Fitting two helices to a DUF1810 protein

A protein surface that mixes oily, aromatic and charged groups poses an awkward chemical problem. A partner has to displace water from the oily parts without stranding the polar ones, using side chains that its own backbone holds at fixed spacings. Here the surface belonged to a DUF1810 domain-containing protein from Bacteroidales, and the partner was a 65-residue minibinder. All the structures and binding outcomes below were computed, and none was measured.

Target sequence: MNNIGTNNMILTKYKEYVTKYNLKRFVNAHRNVYASALKEIQAGKKQSHWMWYIFPQLHGLGHSSNSNYYGIIDRDKAIMFLHHPVLGKKLWEITMAMLAIDEKSADEILGGINALKFRSSMTLFNAVFPDNIFAEALHKFYDGKKMSAHWRC

Starting binder: MNLEELAEKYAKIMKRYDKVHDKVMETGSEEAKKELQKVFFQGRKVMAEIYDEMERIKKEGLLNQ

This is the structural model for those sequences.
């Protein structure tokens, strides 16, 4: 039997595993917008367009092509996002930056529509990783109230 | 550790994560919550190793041999 085919099959299996939870669209978007997003949040006000990429939501909550394209389809993909060496670290970092803002509502920081997206995103990640930073964000900005349309609740 | 072994290790961690997560949702116990934190970061570490190994293989040109 061919040993070359075996090596290619092993590499293909790992590409398929990583591709099943493919997050490349988020990595590409982060490269372009993350630095601006972080600076805007640290200054207390969102100014440019980045919500879909930086604070992802559960797939199926919106009706737009962006909500479908950047939607998180299941628990495993949400955990893979948090475990991703770039995306997880940056989500943690910018969520901490939101938590560091005093005396502003999410609506004042993000705008009304984006405050709903932030709540949805924090609800998603709190569902898969409870009792940590995402729960703290829900407590600070929404009195712990979660978005009702999540696959677990 | 090769990619296959790392992937199997990650799958075992995710299986344990699901069990502990269910226990947290069922009981809310502080012990289960602490265990969930441990298992989460174990998975994060193994995932970083997987990405490092994939980058090493890609740099070595091994993907097409």
């Amino acid at each position: 039997m061919n040993n070359i085919g075996t090596n290619n099959m092993i590499l293909t299996k790992y590409k398929e595993y990583v591709t099943k939870y493919n997050l490349k669209r988020f990595v590409n978007a982060h490269r372009n917008v993350y630095a601006s997003a972080l600076k805007e949040i640290q200054a207390g006000k969102k100014q440019s367009h980045w919500m879909w990429y930086i604070f992802p939501q559960l797939h199926g909550l919106g009706h737009s092509s962006n909500s479908n394209y950047y939607g998180i389809i299941d628990r495993d993909k949400a955990i893979m996002f948090l475990h991703h060496p770039v995306l997880g670290k940056k989500l943690w970092e910018i969520t901490m930056a939101m938590l560091a803002i005093d005396e502003k509502s999410a609506d004042e920081i993000l705008g009304g529509i984006n405050a709903l997206k932030f709540r949805s995103s924090m609800t998603l990640f709190n569902a898969v990783f409870p009792d940590n930073i995402f729960a703290e964000a829900l407590h600070k900005f929404y009195d712990g109230k979660k978005m009702s349309a999540h696959w677990r609740c | 550790m090769n990619l296959e072994e790392l992937a199997e290790k990650y799958a075992k961690i995710m299986k344990r994560y699901d069990k502990v997560h269910d226990k947290v949702m069922e009981t809310g116990s502080e012990e289960a919550k602490k265990e969930l934190q441990k298992v989460f970061f174990q998975g994060r570490k193994v995932m970083a190793e997987i990405y490092d190994e994939m980058e090493r293989i890609k740099k070595e040109g091994l993907l097409n041999q």

In the starting model, the binder's first helix ran past target residues R75, D76, I79 and H83. Its second helix also met H83 and reached the target loop from F129 to N132. At each step, a script edited the best design so far, called the parent, and only an improved variant replaced it.

Step 1 was L36M, in the second helix, where leucine rested against target P130. Under this variant, interaction with the target was predicted to be disfavoured, and the parent stayed. Methionine still reached P130, but binder Q37 lost its hydrogen bond to target N132. The more flexible side chain may have held this loop less steadily.

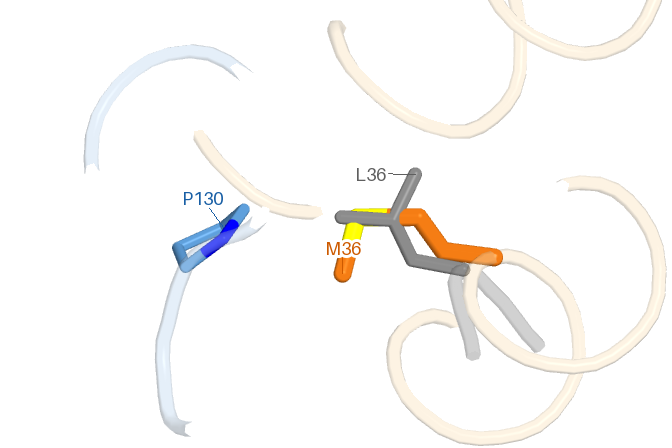
L36M beside target P130, with the old side chain in gray, the new one in orange and the target in blue. Dashes in these pictures mark polar contacts in a single prediction; some don't hold up in repeat predictions, and the text doesn't count them.

Step 2, M54S, replaced a methionine late in the second helix that only grazed target V18. The thing to know about M54S is that it strengthened the predicted interaction, so it was carried forward. Serine made no lasting target contact, and binder Y51 came off target H84. The contacts do not explain the gain, though a small polar residue may suit a position with little to bury.

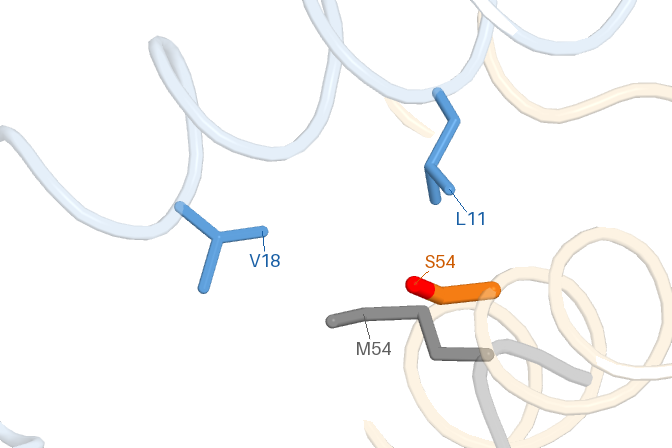
M54S with target L11 and V18.

Step 3 combined L3F and G43H. Binder L3, in the first helix, lay against target Y14, while G43, in the second, just brushed target H83. Predicted affinity worsened sharply, and both edits were dropped. The variant could not be placed reliably on the target, leaving no contacts to interpret. Added bulk at either position could have been responsible.

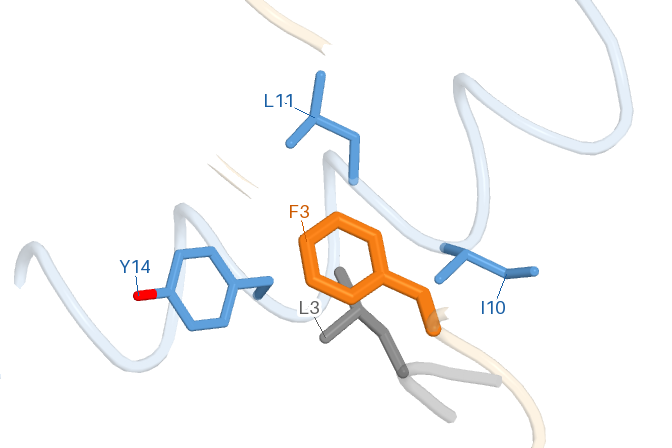
L3F with target I10, L11 and Y14.

Step 4 was E4H, at a first-helix glutamate with no persistent target contact. The E4H form was expected to grip about as tightly as the parent, and was not kept. Histidine skimmed target N7 and binder Y51 returned to target H84, apparently to little effect.

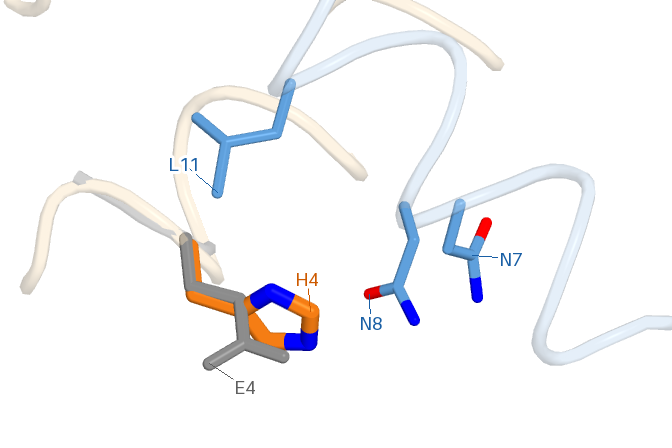
E4H with target N7, N8 and L11, the old binder overlaid on the new pose.

Step 5, S54I, changed the parent's serine, which sat clear of the target. Under S54I, the modelled interaction was strongly disfavoured, so serine stayed. Isoleucine packed against target Y14, and binder Y51 regained target H84. Those extra contacts presumably failed to repay the cost of fitting a larger, branched side chain here.

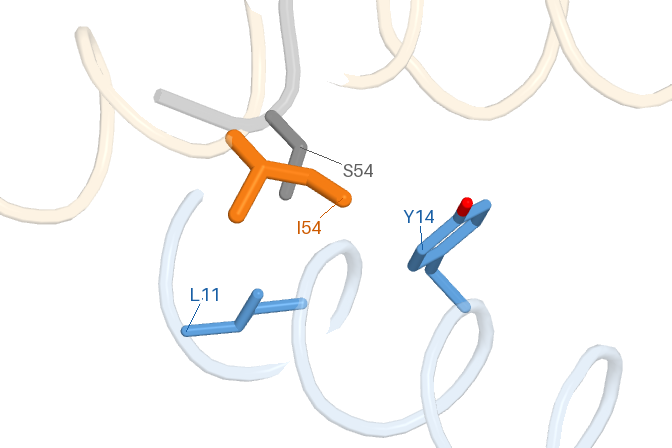
S54I with target L11 and Y14.

Step 6 tried S54V at the same uncontacted serine. This edit greatly weakened the predicted interaction and was discarded. Valine found no stable partner, binder Y51 again met target H84, and binder Q37 lost a hydrogen bond to the backbone of target P130. Valine and isoleucine both branch next to the backbone, which can be awkward in a helix. Since unbranched methionine also trailed serine, the broader inference is that this position prefers something small or polar.

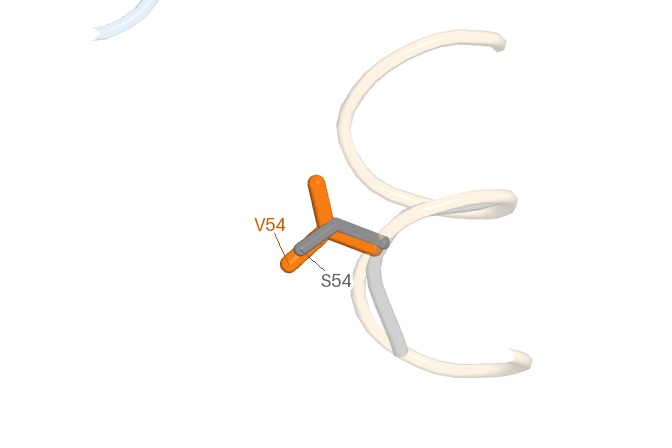
S54V, with the old binder overlaid on the new pose and no target residue near enough to draw.

Step 7 was F40T, in the second helix. Phenylalanine nestled against target L82, H83 and F129, with a backbone hydrogen bond to H83. Computed affinity fell steeply, and the parent stood. Threonine kept only the packing against H83. Some contacts formed elsewhere, but binder Q37 lost its hydrogen bonds to the target loop and binder F41 left F129. The large ring probably bridged the target's helix and loop in a way threonine could not.

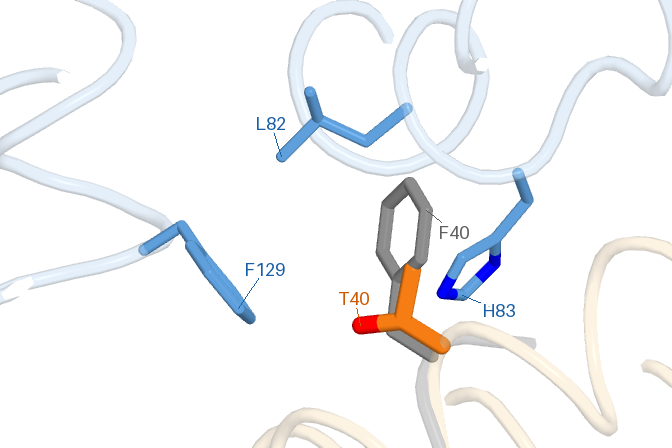
F40T with target L82, H83 and F129, the old binder overlaid on the new pose.

Step 8 paired M14L with D18R in the first helix. Methionine touched target I79, and aspartate sat near target D76, another negative charge. This form was predicted to grip more tightly and became the parent. Leucine contacted both D76 and I79, while arginine formed a salt bridge with D76 and lay along target R75 despite their shared positive charge. Contacts on the second helix shifted too, with binder Y51 gaining target H84 and V86 and binder Q37 losing its loop hydrogen bonds. Turning repulsion from D76 into attraction is a plausible reason for the gain, but neither edit was tested alone.

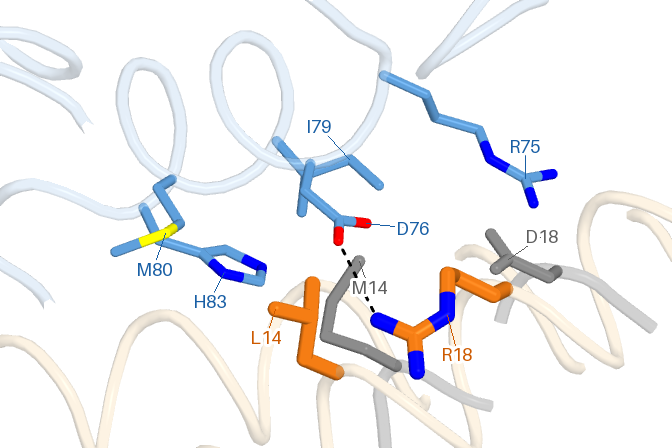
M14L and D18R with target R75, D76, I79, M80 and H83.

Step 9 was A7V, where a first-helix alanine touched target Y14. Under A7V, the predicted interaction was essentially unaffected, and alanine stayed. Valine met the same tyrosine, suggesting that its extra carbons found little more to cover.

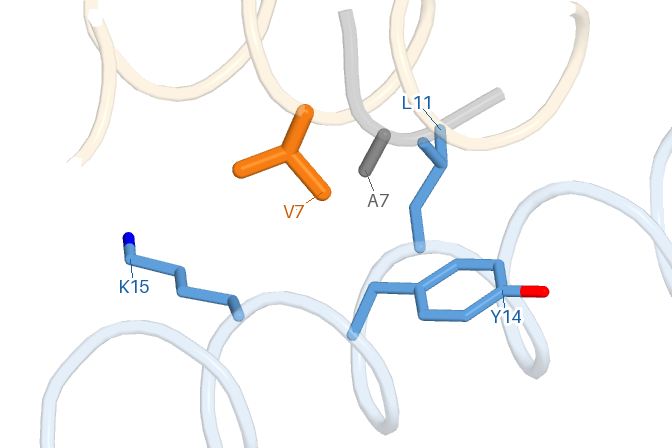
A7V with target L11, Y14 and K15.

Step 10 combined E8D and E49K, one on each helix, at glutamates that did not engage the target. The pair left the modelled interaction much as it was and was not adopted. Neither replacement engaged the target either, so even the charge reversal was probably accommodated in solvent.

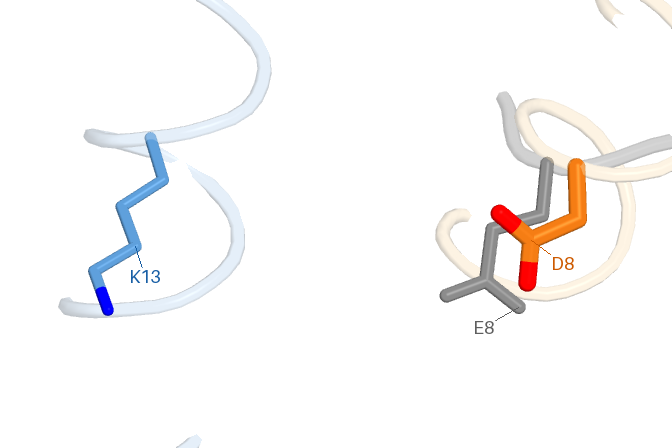
E8D with target K13.

Step 11 joined A7V to Q37N. Binder A7 touched target Y14, and Q37, on the second helix, leaned on target F129. Predicted affinity was roughly maintained, and the parent remained. Valine now contacted target Y17, while asparagine still reached F129. As A7V alone had been neutral, the shorter amide seemed an adequate substitute.

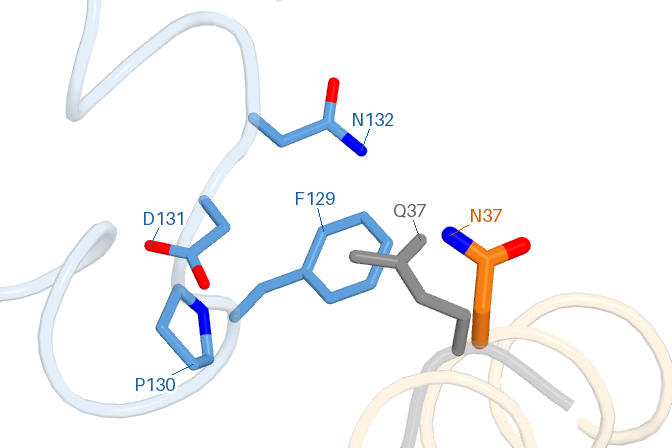
Q37N with target F129, P130, D131 and N132.

Step 12 was G43N, at the glycine that lightly touched target H83. The G43N form was expected to grip less tightly and was set aside. Asparagine packed against H83 and hydrogen-bonded to it, but binder Y10 lost its hold on that histidine, and binder F40 lost its backbone hydrogen bond to it. The new side chain appeared to displace better interactions, which would also fit the result for the pair containing G43H.

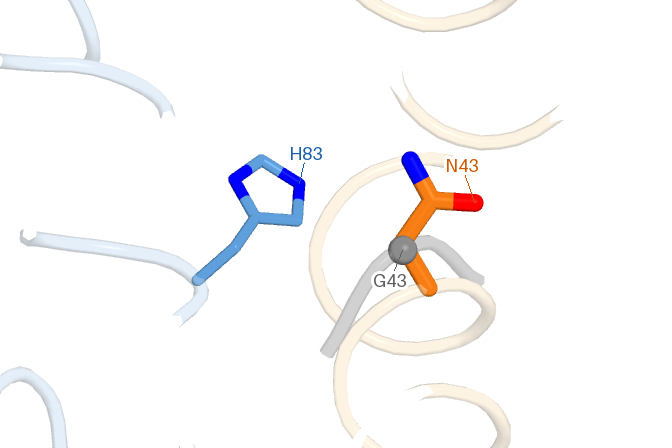
G43N with target H83.

Step 13 combined L36A and F40S, replacing the leucine on target P130 and the ring against target L82, H83 and F129. Under this variant, the computed interaction was heavily disfavoured, and neither edit survived. Alanine fell short of the target, and serine offered only a hydrogen bond to H83. Lost hydrophobic packing was the likely cause, echoing F40T, although each edit's share is unknown.

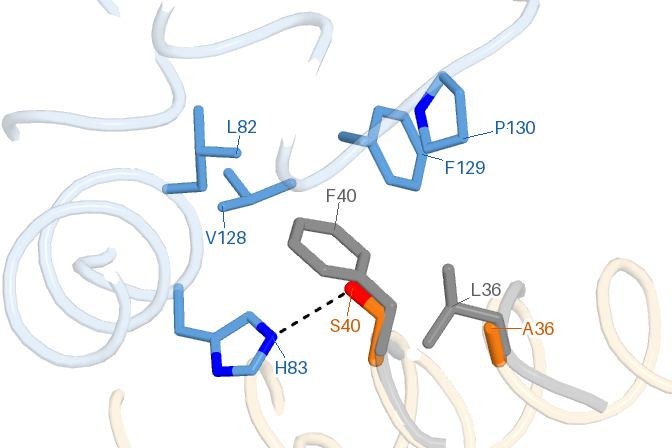
L36A and F40S with target L82, H83, V128, F129 and P130.

Step 14 tried E8D alone, at a glutamate with no regular partner on the target. E8D left the predicted interaction about the same and was not retained. Aspartate also made no lasting contact, so shortening the side chain while keeping its charge probably changed little.

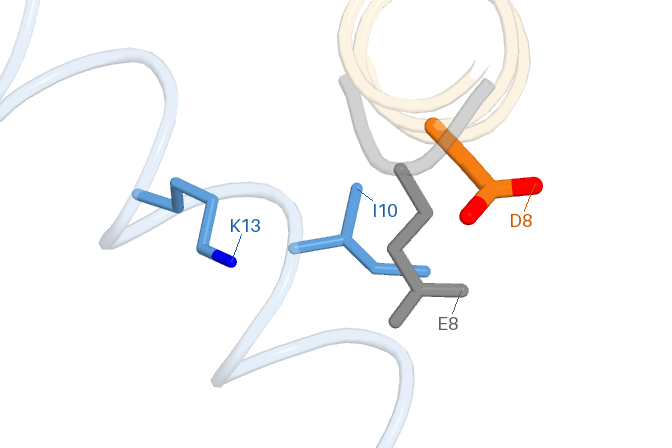
E8D with target I10 and K13.

Step 15 paired E4D with I50V. In this parent, binder E4 rested on target I10, and I50, on the second helix, rested on target Y14. Modelled affinity held about level, so the parent stayed. Aspartate only grazed target I10 and L11, valine only grazed Y14, and binder Q37 regained its hydrogen bond to the backbone of target P130. The loosened packing may have been worth little, or been offset by that bond.

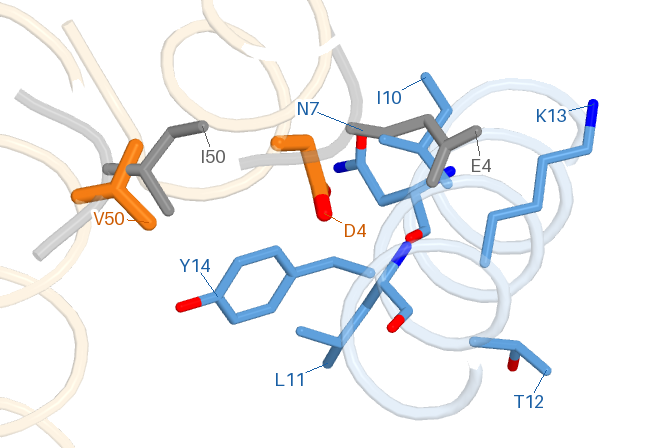
E4D and I50V with target N7, I10, L11, T12, K13 and Y14.

Step 16 combined E8K and H21Y in the first helix. Binder E8 had no settled contact, whereas H21 packed against target R75 and V128 and hydrogen-bonded to R75 and the backbone of target A127. This form was predicted to grip less tightly and was dropped. Lysine stayed free. Tyrosine kept the A127 bond and touched target A127, V128 and P130, but let go of R75, which also lost its salt bridge to binder D22. Disruption around R75 is the likelier explanation, though E8K cannot be excluded.

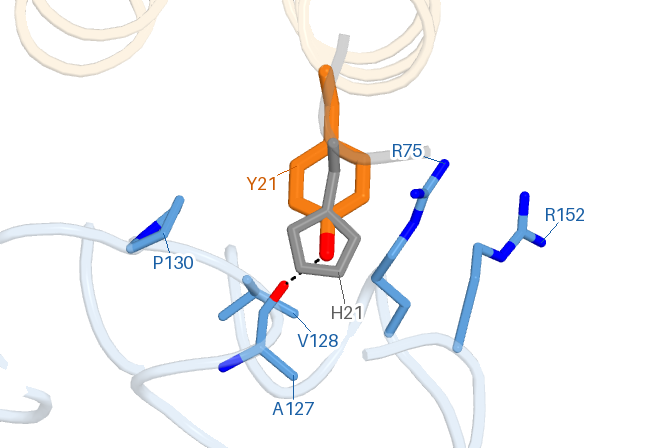
H21Y with target R75, A127, V128, P130 and R152.

Step 17 made E8N and Y17F. Binder E8 was unengaged, while binder Y17, in the first helix, lay on target I79 and hydrogen-bonded to the backbone of target V128. Under these edits, the predicted interaction was largely unaffected, and the parent was retained. Asparagine found no partner, and phenylalanine kept I79 while giving up the hydrogen bond. The ring seemed to matter more than its hydroxyl.

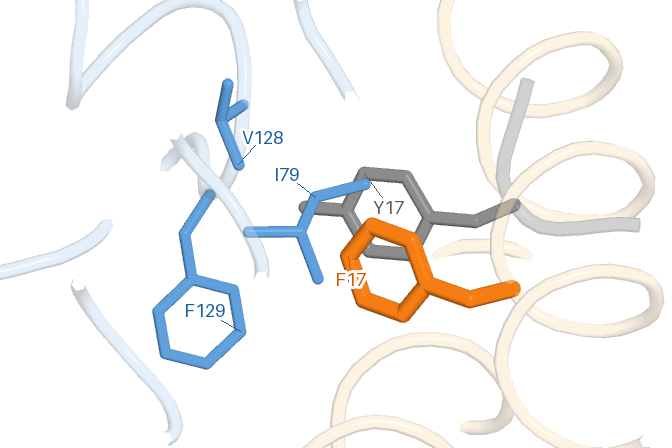
Y17F with target I79, V128 and F129.

Step 18 paired N2F with A7T. Binder N2 sat free of the target in the opening loop, and A7 touched target Y14. The pair made no clear difference to the predicted interaction and was not taken forward. Phenylalanine stayed free, threonine kept Y14, and binder H21 stopped packing against target R75. Position 7 apparently accepted several small side chains.

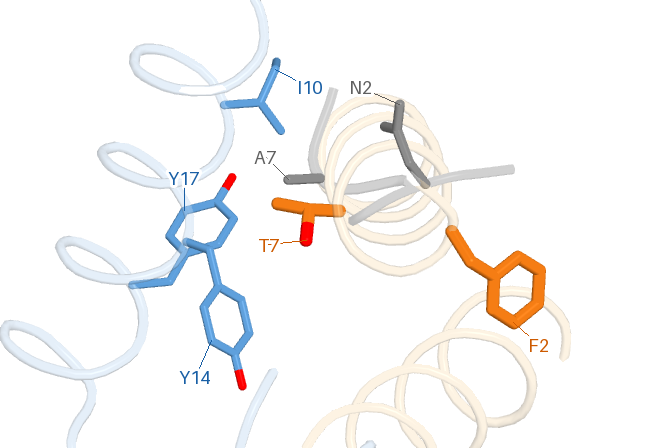
N2F and A7T with target I10, Y14 and Y17.

Step 19 was A11V, at a first-helix alanine that made no consistent contact. Predicted affinity improved, and the edit was kept. Valine packed against target K13 and Y14. Nearby, binder Y10 gained target Y14, binder L14 reached target Y17, and binder R18 hydrogen-bonded to that same Y17. The added methyl groups probably filled a gap and helped this stretch of helix settle against the target.

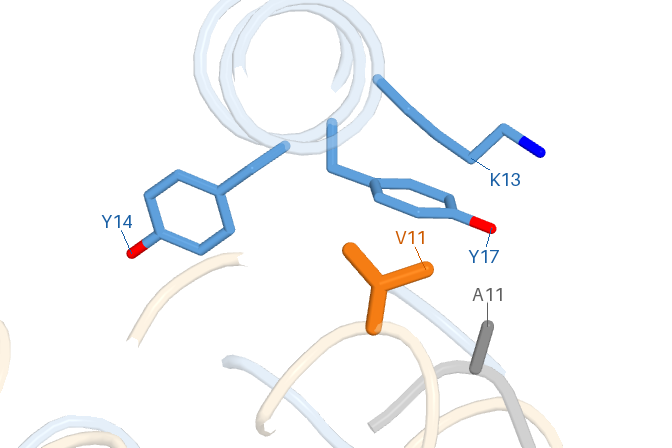
A11V with target K13, Y14 and Y17.

The best design overall carried A11V, M14L, D18R and M54S. It had a confidently modelled interface and was predicted to bind far better than the starting binder.

Final binder: MNLEELAEKYVKILKRYRKVHDKVMETGSEEAKKELQKVFFQGRKVMAEIYDESERIKKEGLLNQ

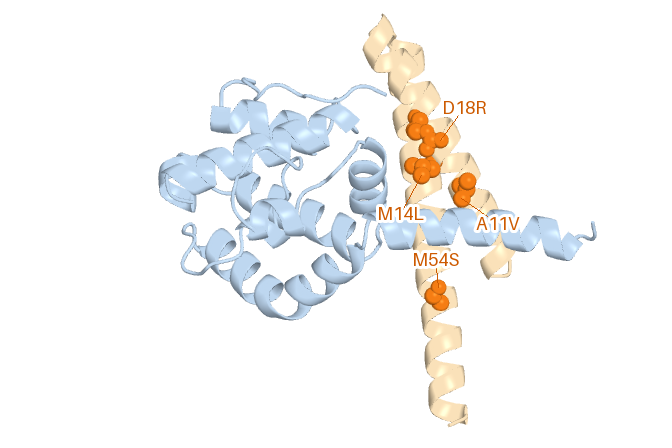
The whole final complex, with the target in pale blue, the binder in pale orange and the side chains that differ from the start as orange spheres.

On the binder's second helix, the predictions favoured a large aromatic residue at position 40, against target L82, H83, W92 and F129, and leucine at 36, against target P130. They also favoured glycine at 43, leaving room for binder Y10 and F40 around target H83, and a small polar residue at 54.

On the first helix, they favoured valine at 11 against target K13 and Y14, and leucine at 14 together with arginine at 18 around target I79 and D76. Either tyrosine or phenylalanine served at 17, while histidine at 21 and aspartate at 22 engaged target R75. Binder positions 4, 7 and 8 tolerated several substitutions.

By these predictions, the things to avoid in the binder were a small polar residue at 40, added bulk at 43, a hydrophobic side chain at 54 and, less certainly, tyrosine at 21. At positions 43 and 54, variants that gained a target contact still fared worse, so a new contact here is best judged alongside whatever it may disturb.